Scientist: Which surface of the target does the binder cover?

Colleague: The target is a cysteine dioxygenase family protein from an Alphaproteobacteria bacterium. The binder lies across a mostly stranded face where leucines, a phenylalanine and a tryptophan sit close to histidines, threonines and serines. Charged residues, both arginines and acids, lie around them. Everything here, structures and outcomes alike, comes from computer modelling, and nothing has been measured at the bench.

Scientist: These are the two chains at the outset, each numbered from its first residue.

Target sequence: MSDCTYDLLQLVADLRQITGEESDESRIVRRVAPLVRKFAETSRLVTETHDRHDESQGFTLHLLHEEPDHSNAVFLFAWLPGRGTPAHNHKTWGVVVGIEGEERETWWRRIDDGMRPGYAQLDRVSERRLTPGGISSFLSDDIHTVWNDTDSVSWSLHVYGRHINHTGRSEFDPVAKTEKAYVLNVE

Starting binder: MSAREILAKVKEYYEKRLGKVKVIFMFRQGNYYLVVFRSKDSKSRYLAIVNEEGNVVYEERLR

A model of the two together, with the target as the first chain:
């Protein structure tokens, strides 16, 4: 490798180094975010097809890398038009970069004490859009909703401290005030 | 080669080895391409890194 590109193998190697050196999520995210941005700046989606068998989910997760213990996971997400997630956390740190198209993000704050099983009360904090090259990052307990409110498929690269089906994370219904386990289909 | 020609060459290479494949996506990464595809028979997914001549220089079976 003699050019100025930053590919998936280099990103994985740097993830291993950073997470081997740092244990604090905020420090990890600050070091990882510029690398994930560099990946997006030197990579361009040039061919895509979309598998429609995940219509009930509304988006497709393509796992590209994880360690044997499920750490340092890298996914590519494809978001169907008009579809998105419930409000959810990750129970790990995450860095997301827009690849193509746009996504809306709504950020929530949990305002109950977390001591009643199945119950959660959330306040809406903010909303913003993630565009190509844009970075969204978060820590274990941050809660957001992601929605593709456009008429075309959008793509984003997601880097997590651990494979998101292996963190014990939750989804939330802010209207019904519920919390339950959140597990996704992964390609 | 164009991205389309790269894709065709990679698909031909893997179909000789794995049977019919479906390319899921391809990224251009400088002078290389990252290609993710699925075997239709086994359902297994693969990641390949391909140079600008369409030759595979790295391959990994995904989960």
């Amino acid at each position: 490798m003699s050019d100025c590109t930053y590919d998936l193998l280099q990103l994985v190697a740097d993830l291993r180094q950073i997470t081997g050196e740092e244990s604090d999520e905020s420090r990890i995210v600050r070091r990882v975010a510029p690398l994930v941005r560099k990946f997006a700046e030197t990579s361009r989606l040039v061919t895509e097809t979309h598998d429609r068998h995940d219509e009930s989910q509304g988006f497709t997760l393509h796992l590209l890398h994880e360690e044997p213990d499920h750490s340092n996971a890298v996914f590519l997400f494809a978001w169907l038009p008009g579809r998105g997630t419930p409000a959810h956390n990750h129970k790990t740190w995450g860095v997301v970069v827009g690849i193509e198209g746009e996504e809306r993000e709504t950020w929530w704050r949990r305002i109950d004490d977390g001591m009643r099983p199945g119950y959660a009360q959330l306040d809406r904090v903010s909303e913003r859009r993630l565009t190509p090259g844009g970075i969204s990052s978060f820590l274990s307990d941050d809660i957001h909703t992601v929605w593709n409110d456009t008429d075309s498929v959008s793509w984003s690269l997601h880097v997590y401290g651990r494979h998101i089906n292996h963190t014990g994370r939750s989804e939330f219904d802010p209207v019904a005030k519920t919390e339950k386990a959140y597990v996704l289909n992964v390609e | 080669m164009s991205a389309r020609e790269i894709l065709a060459k990679v698909k031909e290479y893997y179909e000789k080895r794995l049977g019919k494949v479906k390319v899921i996506f391809m990224f251009r990464q400088g002078n290389y391409y990252l290609v993710v595809f699925r075997s239709k028979d086994s359902k297994s997914r693969y990641l390949a890194i391909v140079n600008e001549e369409g030759n595979v220089v790295y391959e990994e079976r995904l989960r």

Colleague: In the starting model, the binder's first strand runs alongside the target's Arg44 to Thr49 stretch, pairing backbone to backbone. Its other strands, its helix and its tail add side-chain contacts around that core.

Scientist: Begin in the C-terminal loop, with tryptophan in place of Leu62. The leucine rests against the target's Leu64. What happens?

Colleague: This design scores below the start, which stays the running best. Trp62 still covers Leu64 and adds His65, but the whole binder shifts. Ile24 loses its backbone pairing with the target's Thr49, and Arg38 loses its salt bridge with Glu187. The larger ring probably fits only by disturbing contacts elsewhere.

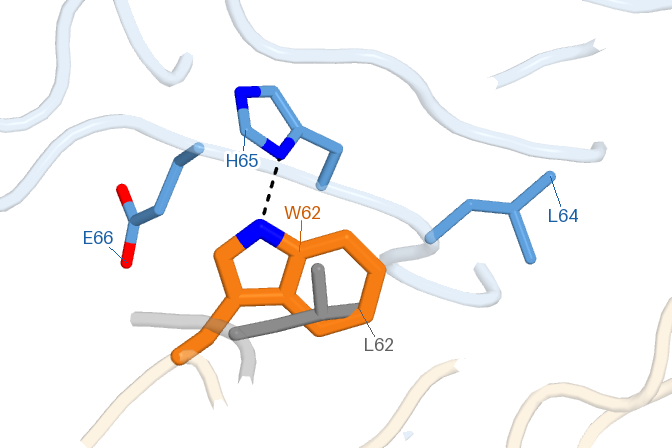
Close-up of tryptophan in place of Leu62, with the old binder laid onto the new pose, the old side chain gray, the new one orange, and the target's Leu64, His65 and Glu66 blue. In every panel, a dashed line is a polar contact in that particular model; some don't hold up in repeat predictions, and the text doesn't count them.

Scientist: Next, a pair: tyrosine in place of Phe27 on strand 1, and arginine in place of Leu47 on strand 3. Phe27 touches the target's Ser43, Arg44, Leu45, Leu76 and Ile99, while Leu47 sits only lightly against Leu8 and Leu64.

Colleague: The pair is expected to reduce affinity sharply, so the start is still the running best. The model doesn't settle on a reliable placement for the binder, so there are no new contacts to read. Adding polarity and charge beside so many nonpolar residues is a plausible cause, but the two substitutions can't be separated.

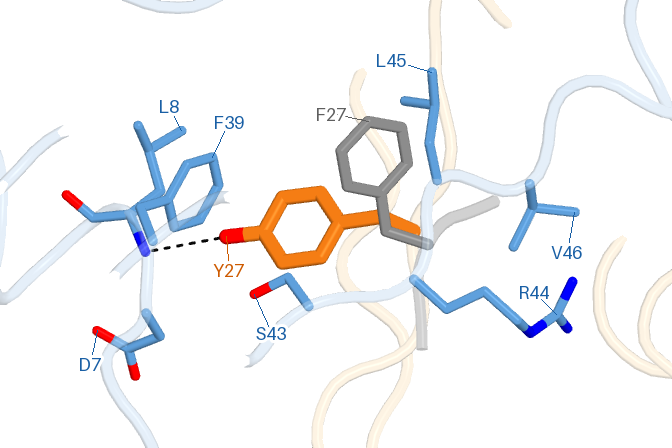
Close-up of tyrosine in place of Phe27, with the target's Asp7, Leu8, Phe39, Ser43, Arg44, Leu45 and Val46.

Scientist: Now a single substitution on strand 1: leucine in place of Ile24, whose backbone pairs with the target's Thr49.

Colleague: It scores above the start and becomes the running best. Leu24 lies against the target's His62, and the backbone pairing with Thr49 is no longer seen. The nonpolar contact with the histidine may more than repay that loss.

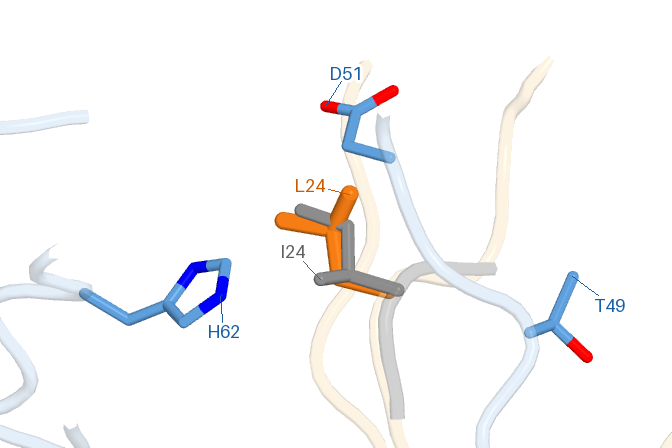
Close-up of leucine in place of Ile24, with the target's Thr49, Asp51 and His62.

Scientist: Position 24 again, with tryptophan in place of Leu24, plus lysine in place of Arg45 on strand 3. Leu24 covers His62. Arg45 packs on Glu187, and its side chain hydrogen-bonds to the backbone of Leu63 and Glu187.

Colleague: The design falls far below the running best, which keeps Leu24 and Arg45. Trp24 spreads over the target's Arg52, His62 and Glu187. Lys45 holds on to Glu187 but loses the bond to Leu63, and Phe25 comes away from Trp155. Tryptophan's bulk may be pushing its neighbors aside, though lysine could share the blame.

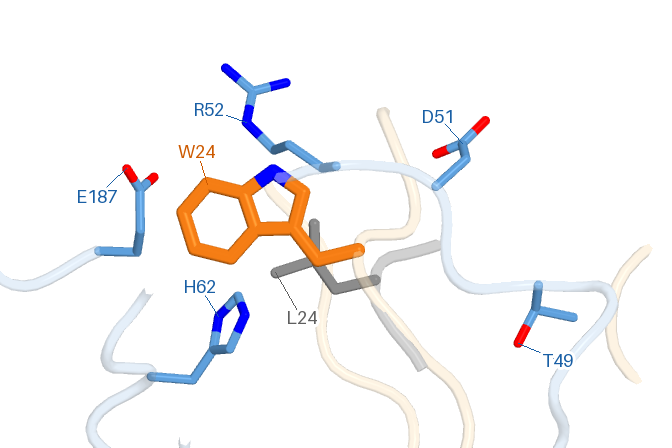
Close-up of tryptophan in place of Leu24, with the target's Thr49, Asp51, Arg52, His62 and Glu187.

Scientist: Two on strand 1: arginine in place of Lys22, which only grazes the target's Thr49 and Asp51, and leucine in place of Phe27, which still covers Ser43, Arg44, Leu45, Leu76 and Ile99.

Colleague: Together they are expected to enhance affinity, and both are carried forward. Arg22 forms a salt bridge with the target's Glu187, despite lying near the like-charged Arg52. Leu27 now packs on Phe39 and Leu45. The backbone of Met26 bonds to Thr49, and Gly30 pairs with Thr42. The new charge pairing is one likely contributor, but nothing isolates it from the leucine.

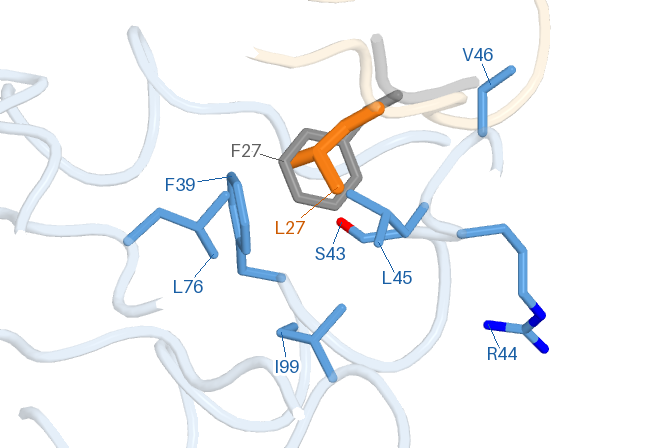
Close-up of leucine in place of Phe27, with the target's Phe39, Ser43, Arg44, Leu45, Val46, Leu76 and Ile99.

Scientist: At the end of strand 1, consider aspartate in place of Gln29. The glutamine packs on the target's Asp7 and Phe39 and hydrogen-bonds to Ser43.

Colleague: Far below the running best, so Gln29 stays. Asp29 still lies against Asp7 and Phe39, but the bond to Ser43 is gone. A negative charge next to the target's own aspartate is probably unfavorable.

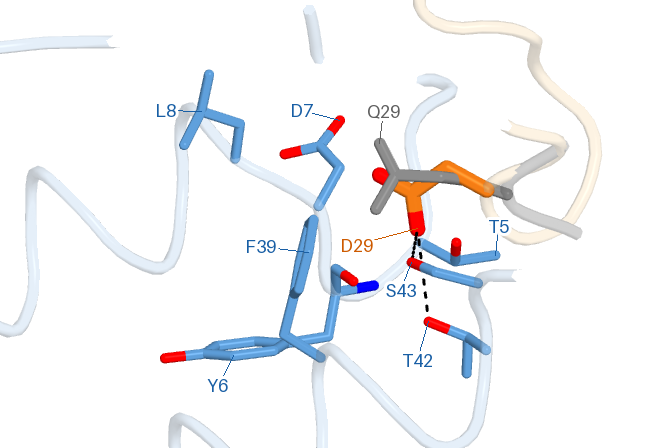
Close-up of aspartate in place of Gln29, with the target's Thr5, Tyr6, Asp7, Leu8, Phe39, Thr42 and Ser43.

Scientist: And tyrosine in place of Phe25, mid-strand? That phenylalanine packs on His62, Leu64, Leu76 and Trp155.

Colleague: Affinity is expected to drop by a wide margin, and Phe25 remains. Tyr25 touches His50, His62 and Leu64 but no longer reaches Leu76 or Trp155. Gly30 also loses its pairing with Thr42. The added hydroxyl is likely a poor match for this largely nonpolar pocket.

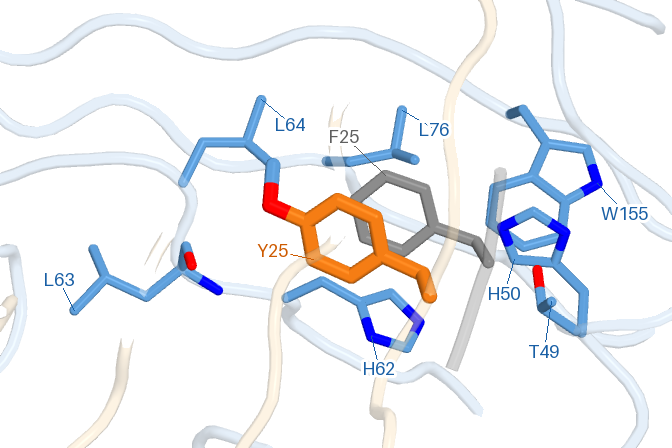
Close-up of tyrosine in place of Phe25, with the target's Thr49, His50, His62, Leu63, Leu64, Leu76 and Trp155.

Scientist: Then tyrosine in place of Arg28 on strand 1, with asparagine in place of Arg38 on strand 2. Arg28 pairs with the target's Arg44 through its backbone, and Arg38 makes a salt bridge with Glu187.

Colleague: This one scores below the running best, so both arginines stay. Tyr28 keeps the backbone pairing and also packs on Arg44. Asn38 has no lasting contact, while Arg45 takes up a salt bridge with Glu187 and lets go of Leu63. With gains and losses on both sides, the contacts don't clearly explain the result.

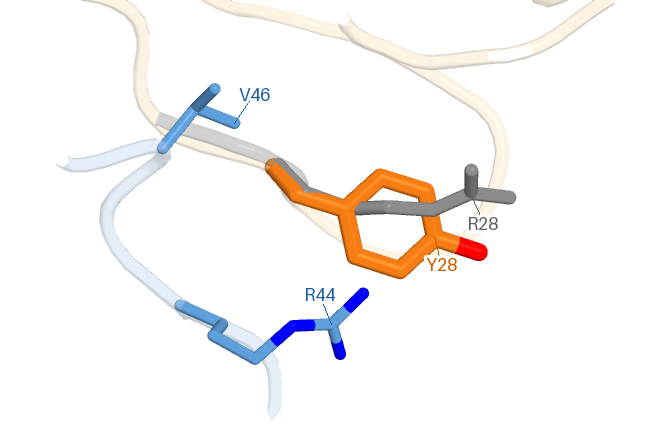
Close-up of tyrosine in place of Arg28, with the target's Arg44 and Val46.

Scientist: Back to position 25: glutamine in place of Phe25, along with methionine in place of Tyr33 on strand 2. Phe25 covers His62, Leu64, Leu76 and Trp155, and Tyr33 rests on Val46.

Colleague: The pair is expected to reduce affinity, and the running best is unchanged. Gln25 gains a hydrogen bond to Thr49 and still meets His62, Leu76 and Trp155, but not Leu64. Met33 stays on Val46. Elsewhere, Arg22 and Arg38 both lose their salt bridges with Glu187. A polar amide is probably a weak substitute for a nonpolar side chain here, though methionine's share is unknown.

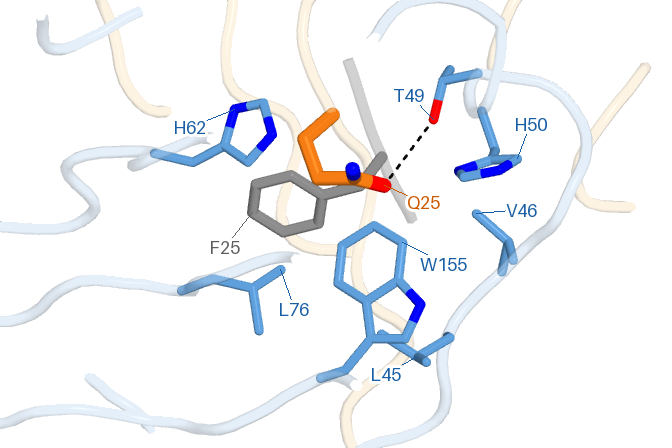
Close-up of glutamine in place of Phe25, with the target's Leu45, Val46, Thr49, His50, His62, Leu76 and Trp155.

Scientist: Next, isoleucine in place of Leu7 on the helix and asparagine in place of Arg28. Leu7 packs on the target's Thr49, and Arg28's backbone pairs with Arg44.

Colleague: It lands below the running best, and neither substitution is kept. Ile7 has no stable contact with the target. Asn28 preserves the pairing with Arg44, but Gly30 loses its own with Thr42. The helix's lost grip on Thr49 may matter, but the effect can't be assigned to one position.

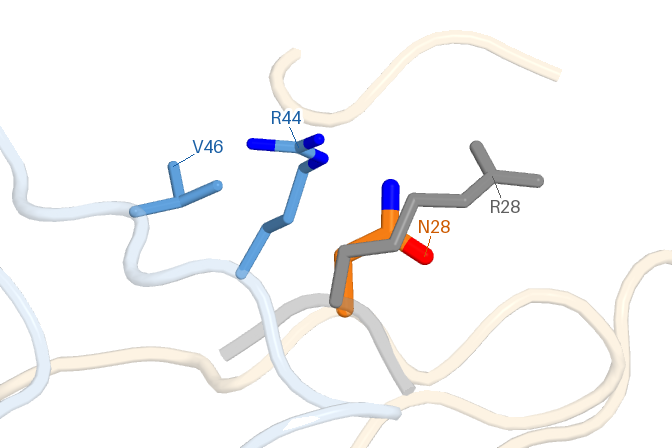
Close-up of asparagine in place of Arg28, with the target's Arg44 and Val46.

Scientist: What of asparagine in place of Gln29, which packs on Asp7 and Phe39 and bonds to Ser43?

Colleague: It scores about level with the running best, so glutamine is retained. Asn29 keeps all three contacts and adds hydrogen bonds to Thr42 and the backbone of Tyr6, while Arg45 loses its packing on Leu63. Like glutamine, asparagine is polar without a charge, which probably suits a site beside Asp7.

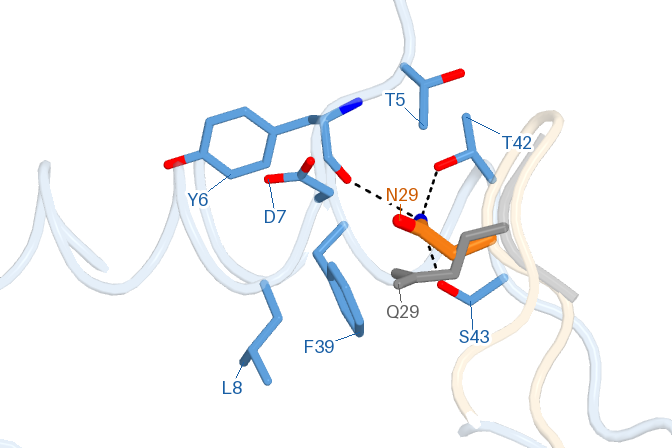
Close-up of asparagine in place of Gln29, with the target's Thr5, Tyr6, Asp7, Leu8, Phe39, Thr42 and Ser43.

Scientist: Another pair: glutamine in place of Arg38, which bridges to Glu187, and phenylalanine in place of Leu47, which has only loose contact with Leu8 and Leu64.

Colleague: No real change in predicted affinity, and the running best stands. Gln38 makes no steady contact. Phe47 packs on the target's Leu8 and Leu9, while Leu34 gives up Leu8 and Gly30 loses its pairing with Thr42. The new nonpolar contact may offset the lost salt bridge.

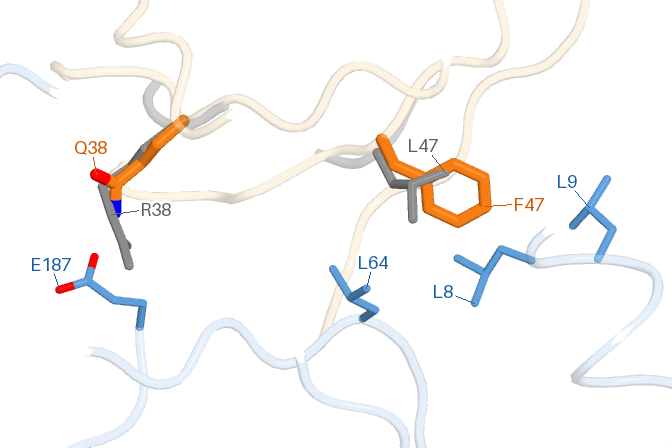
Close-up of phenylalanine in place of Leu47 and glutamine in place of Arg38, with the target's Leu8, Leu9, Leu64 and Glu187.

Scientist: Now leucine in place of Phe25, with its contacts to His62, Leu64, Leu76 and Trp155, together with alanine in place of Leu34, which covers Leu8 from strand 2.

Colleague: This design scores far below the running best, so Phe25 and Leu34 remain. Leu25 keeps His62, Leu76 and Trp155. Ala34 touches nothing steadily, though Leu47 moves onto Leu8. Arg38's salt bridge and Gly30's pairing disappear as well. Alanine is probably too small to replace Leu34, but that alone may not account for so large a fall.

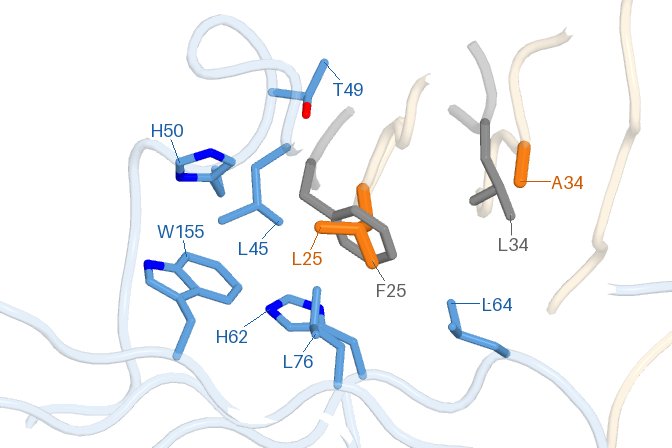
Close-up of leucine in place of Phe25 and alanine in place of Leu34, with the target's Leu45, Thr49, His50, His62, Leu64, Leu76 and Trp155.

Scientist: Consider serine in place of Leu24 and phenylalanine in place of Leu62. Leu24 now packs on His62 and Glu187, and Leu62 is only loosely placed near Leu63 and Leu64.

Colleague: Predicted affinity goes down, and both leucines stay. Ser24 has only marginal contact with its surroundings. Phe62 does pack on Leu64 and His65, but Arg45 loses its hold on Leu63. Serine is likely too small and polar to do leucine's job, although the phenylalanine may contribute.

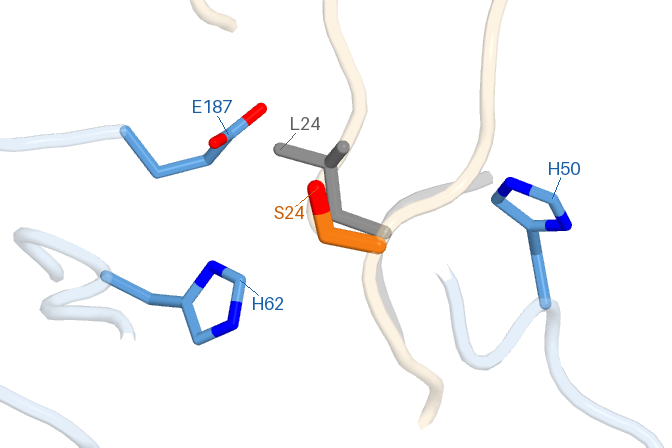
Close-up of serine in place of Leu24, with the target's His50, His62 and Glu187.

Scientist: Position 25 once more: valine in place of Phe25, which covers His62, Leu64, Leu76 and Trp155, and glutamine in place of Tyr32 on strand 2, which packs on the target's Met1.

Colleague: The pair scores above the running best and replaces it, so Val25 and Gln32 are both carried forward. Val25 keeps His62, Leu76 and Trp155 and gives up Leu64. Gln32 just brushes Asp7. Gln29's side chain now bonds to the backbone of Tyr6 and Phe39 instead of to Ser43. A compact nonpolar side chain seems to suit the pocket, but the glutamine's part is unresolved.

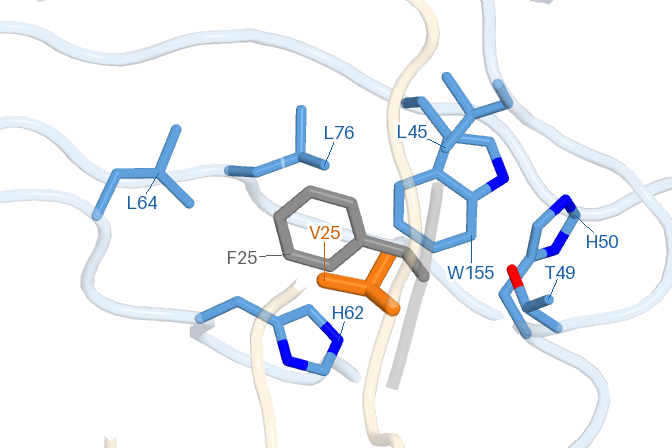
Close-up of valine in place of Phe25, with the target's Leu45, Thr49, His50, His62, Leu64, Leu76 and Trp155.

Scientist: From there, glycine in place of Val25, plus isoleucine in place of Arg4 on the helix. Val25 packs on His62, Leu76 and Trp155, and Arg4 is only just within reach of Glu48.

Colleague: A large predicted loss, so Val25 and Arg4 stay. Ile4 packs on Glu48, but Gly25 is left with little more than a glancing approach to His50. With no side chain, glycine can't fill the space valine occupies, which is the likelier source of the loss.

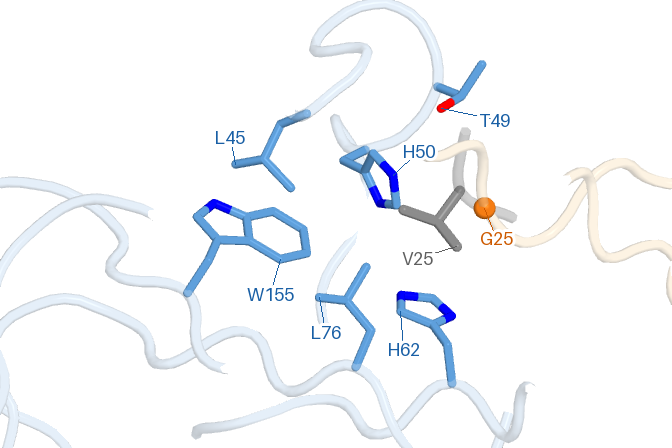
Close-up of glycine in place of Val25, with the target's Leu45, Thr49, His50, His62, Leu76 and Trp155.

Scientist: And glycine in place of Gln29 with glutamine in place of Asn31 in the following loop? Gln29 bonds to Thr42 and to the backbone of Tyr6 and Phe39, and packs on Phe39. Asn31 is at most near Thr5.

Colleague: Far below the running best, which is unchanged. Gly29 has only faint contact with Thr42 and Ser43, and Gln31 has none that lasts. Val25 also loses Trp155, and Met26's backbone loses Thr49. Removing the side chain that makes those hydrogen bonds is the probable main cost, though position 31 changes too.

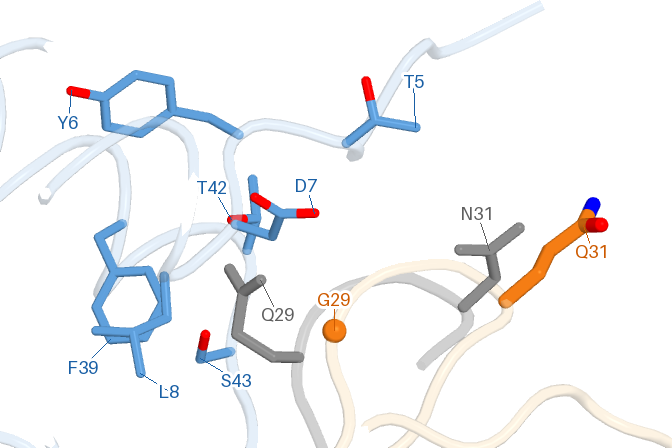
Close-up of glycine in place of Gln29 and glutamine in place of Asn31, with the target's Thr5, Tyr6, Asp7, Leu8, Phe39, Thr42 and Ser43.

Scientist: Last, isoleucine in place of Leu34, which packs on the target's Leu8.

Colleague: It scores about the same as the running best, and Leu34 is kept. Ile34 still covers Leu8, and Leu47 joins it there, while Ile49 loses Leu9 and Arg63 loses its bond to the backbone of Pro68. The two side chains are similar in size and equally nonpolar, which fits the small effect.

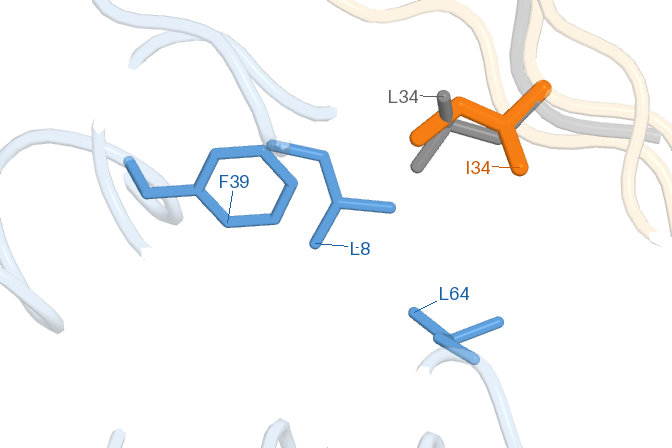
Close-up of isoleucine in place of Leu34, with the target's Leu8, Phe39 and Leu64.

Scientist: So which design finishes on top?

Colleague: The one with Arg22, Leu24, Val25, Leu27 and Gln32. It scores far above the start, and its modelled interface is confident.

Final binder: MSAREILAKVKEYYEKRLGKVRVLVMLRQGNQYLVVFRSKDSKSRYLAIVNEEGNVVYEERLR

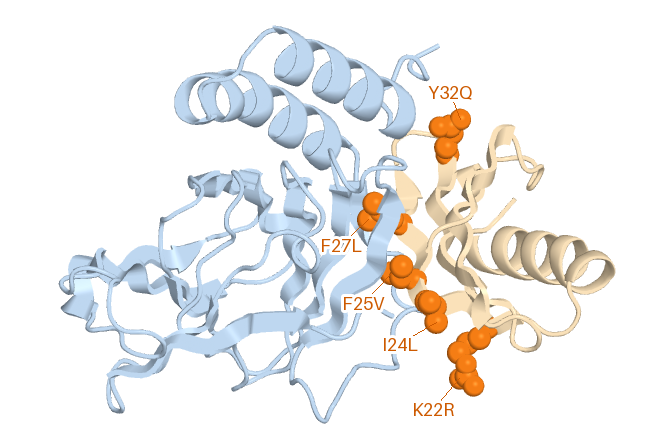
The whole final complex, with the target pale blue, the binder pale orange, and the side chains that differ from the start shown as orange spheres.

Scientist: What does this target want from a binder, then?

Colleague: Above all, the predictions favor a first strand that pairs with the target's backbone and carries well-sized nonpolar side chains. At position 24, leucine beats isoleucine in a direct comparison. Tryptophan and serine both do worse, though each comes with a second substitution. Position 25 faces His62, Leu76 and Trp155 and favors a nonpolar side chain, with valine in the best design. Tyrosine fails there on its own; glutamine and glycine also lose, but in pairs. Leucine's poor result is unclear, because alanine at 34 accompanies it.

Scientist: And the rest of the interface?

Colleague: Position 27 appears to favor leucine near Leu45, although it arrives with Arg22. Position 29 wants a neutral, polar side chain that can hydrogen-bond: glutamine and asparagine are nearly equal, while aspartate is heavily penalized beside Asp7. Position 34 needs a nonpolar side chain against Leu8, and leucine or isoleucine serves.

Scientist: What should a designer avoid?

Colleague: The predictions advise against a negative charge at 29, a hydroxyl at 25, and tryptophan at 62, where it shifts the binder. Arg45 is worth keeping for its bonds to the backbone near Glu187, though its only replacement is tested alongside Trp24. Arg38 looks less critical, since one design without it holds level. Where substitutions travel in pairs, testing each alone is the way to firm up these lessons.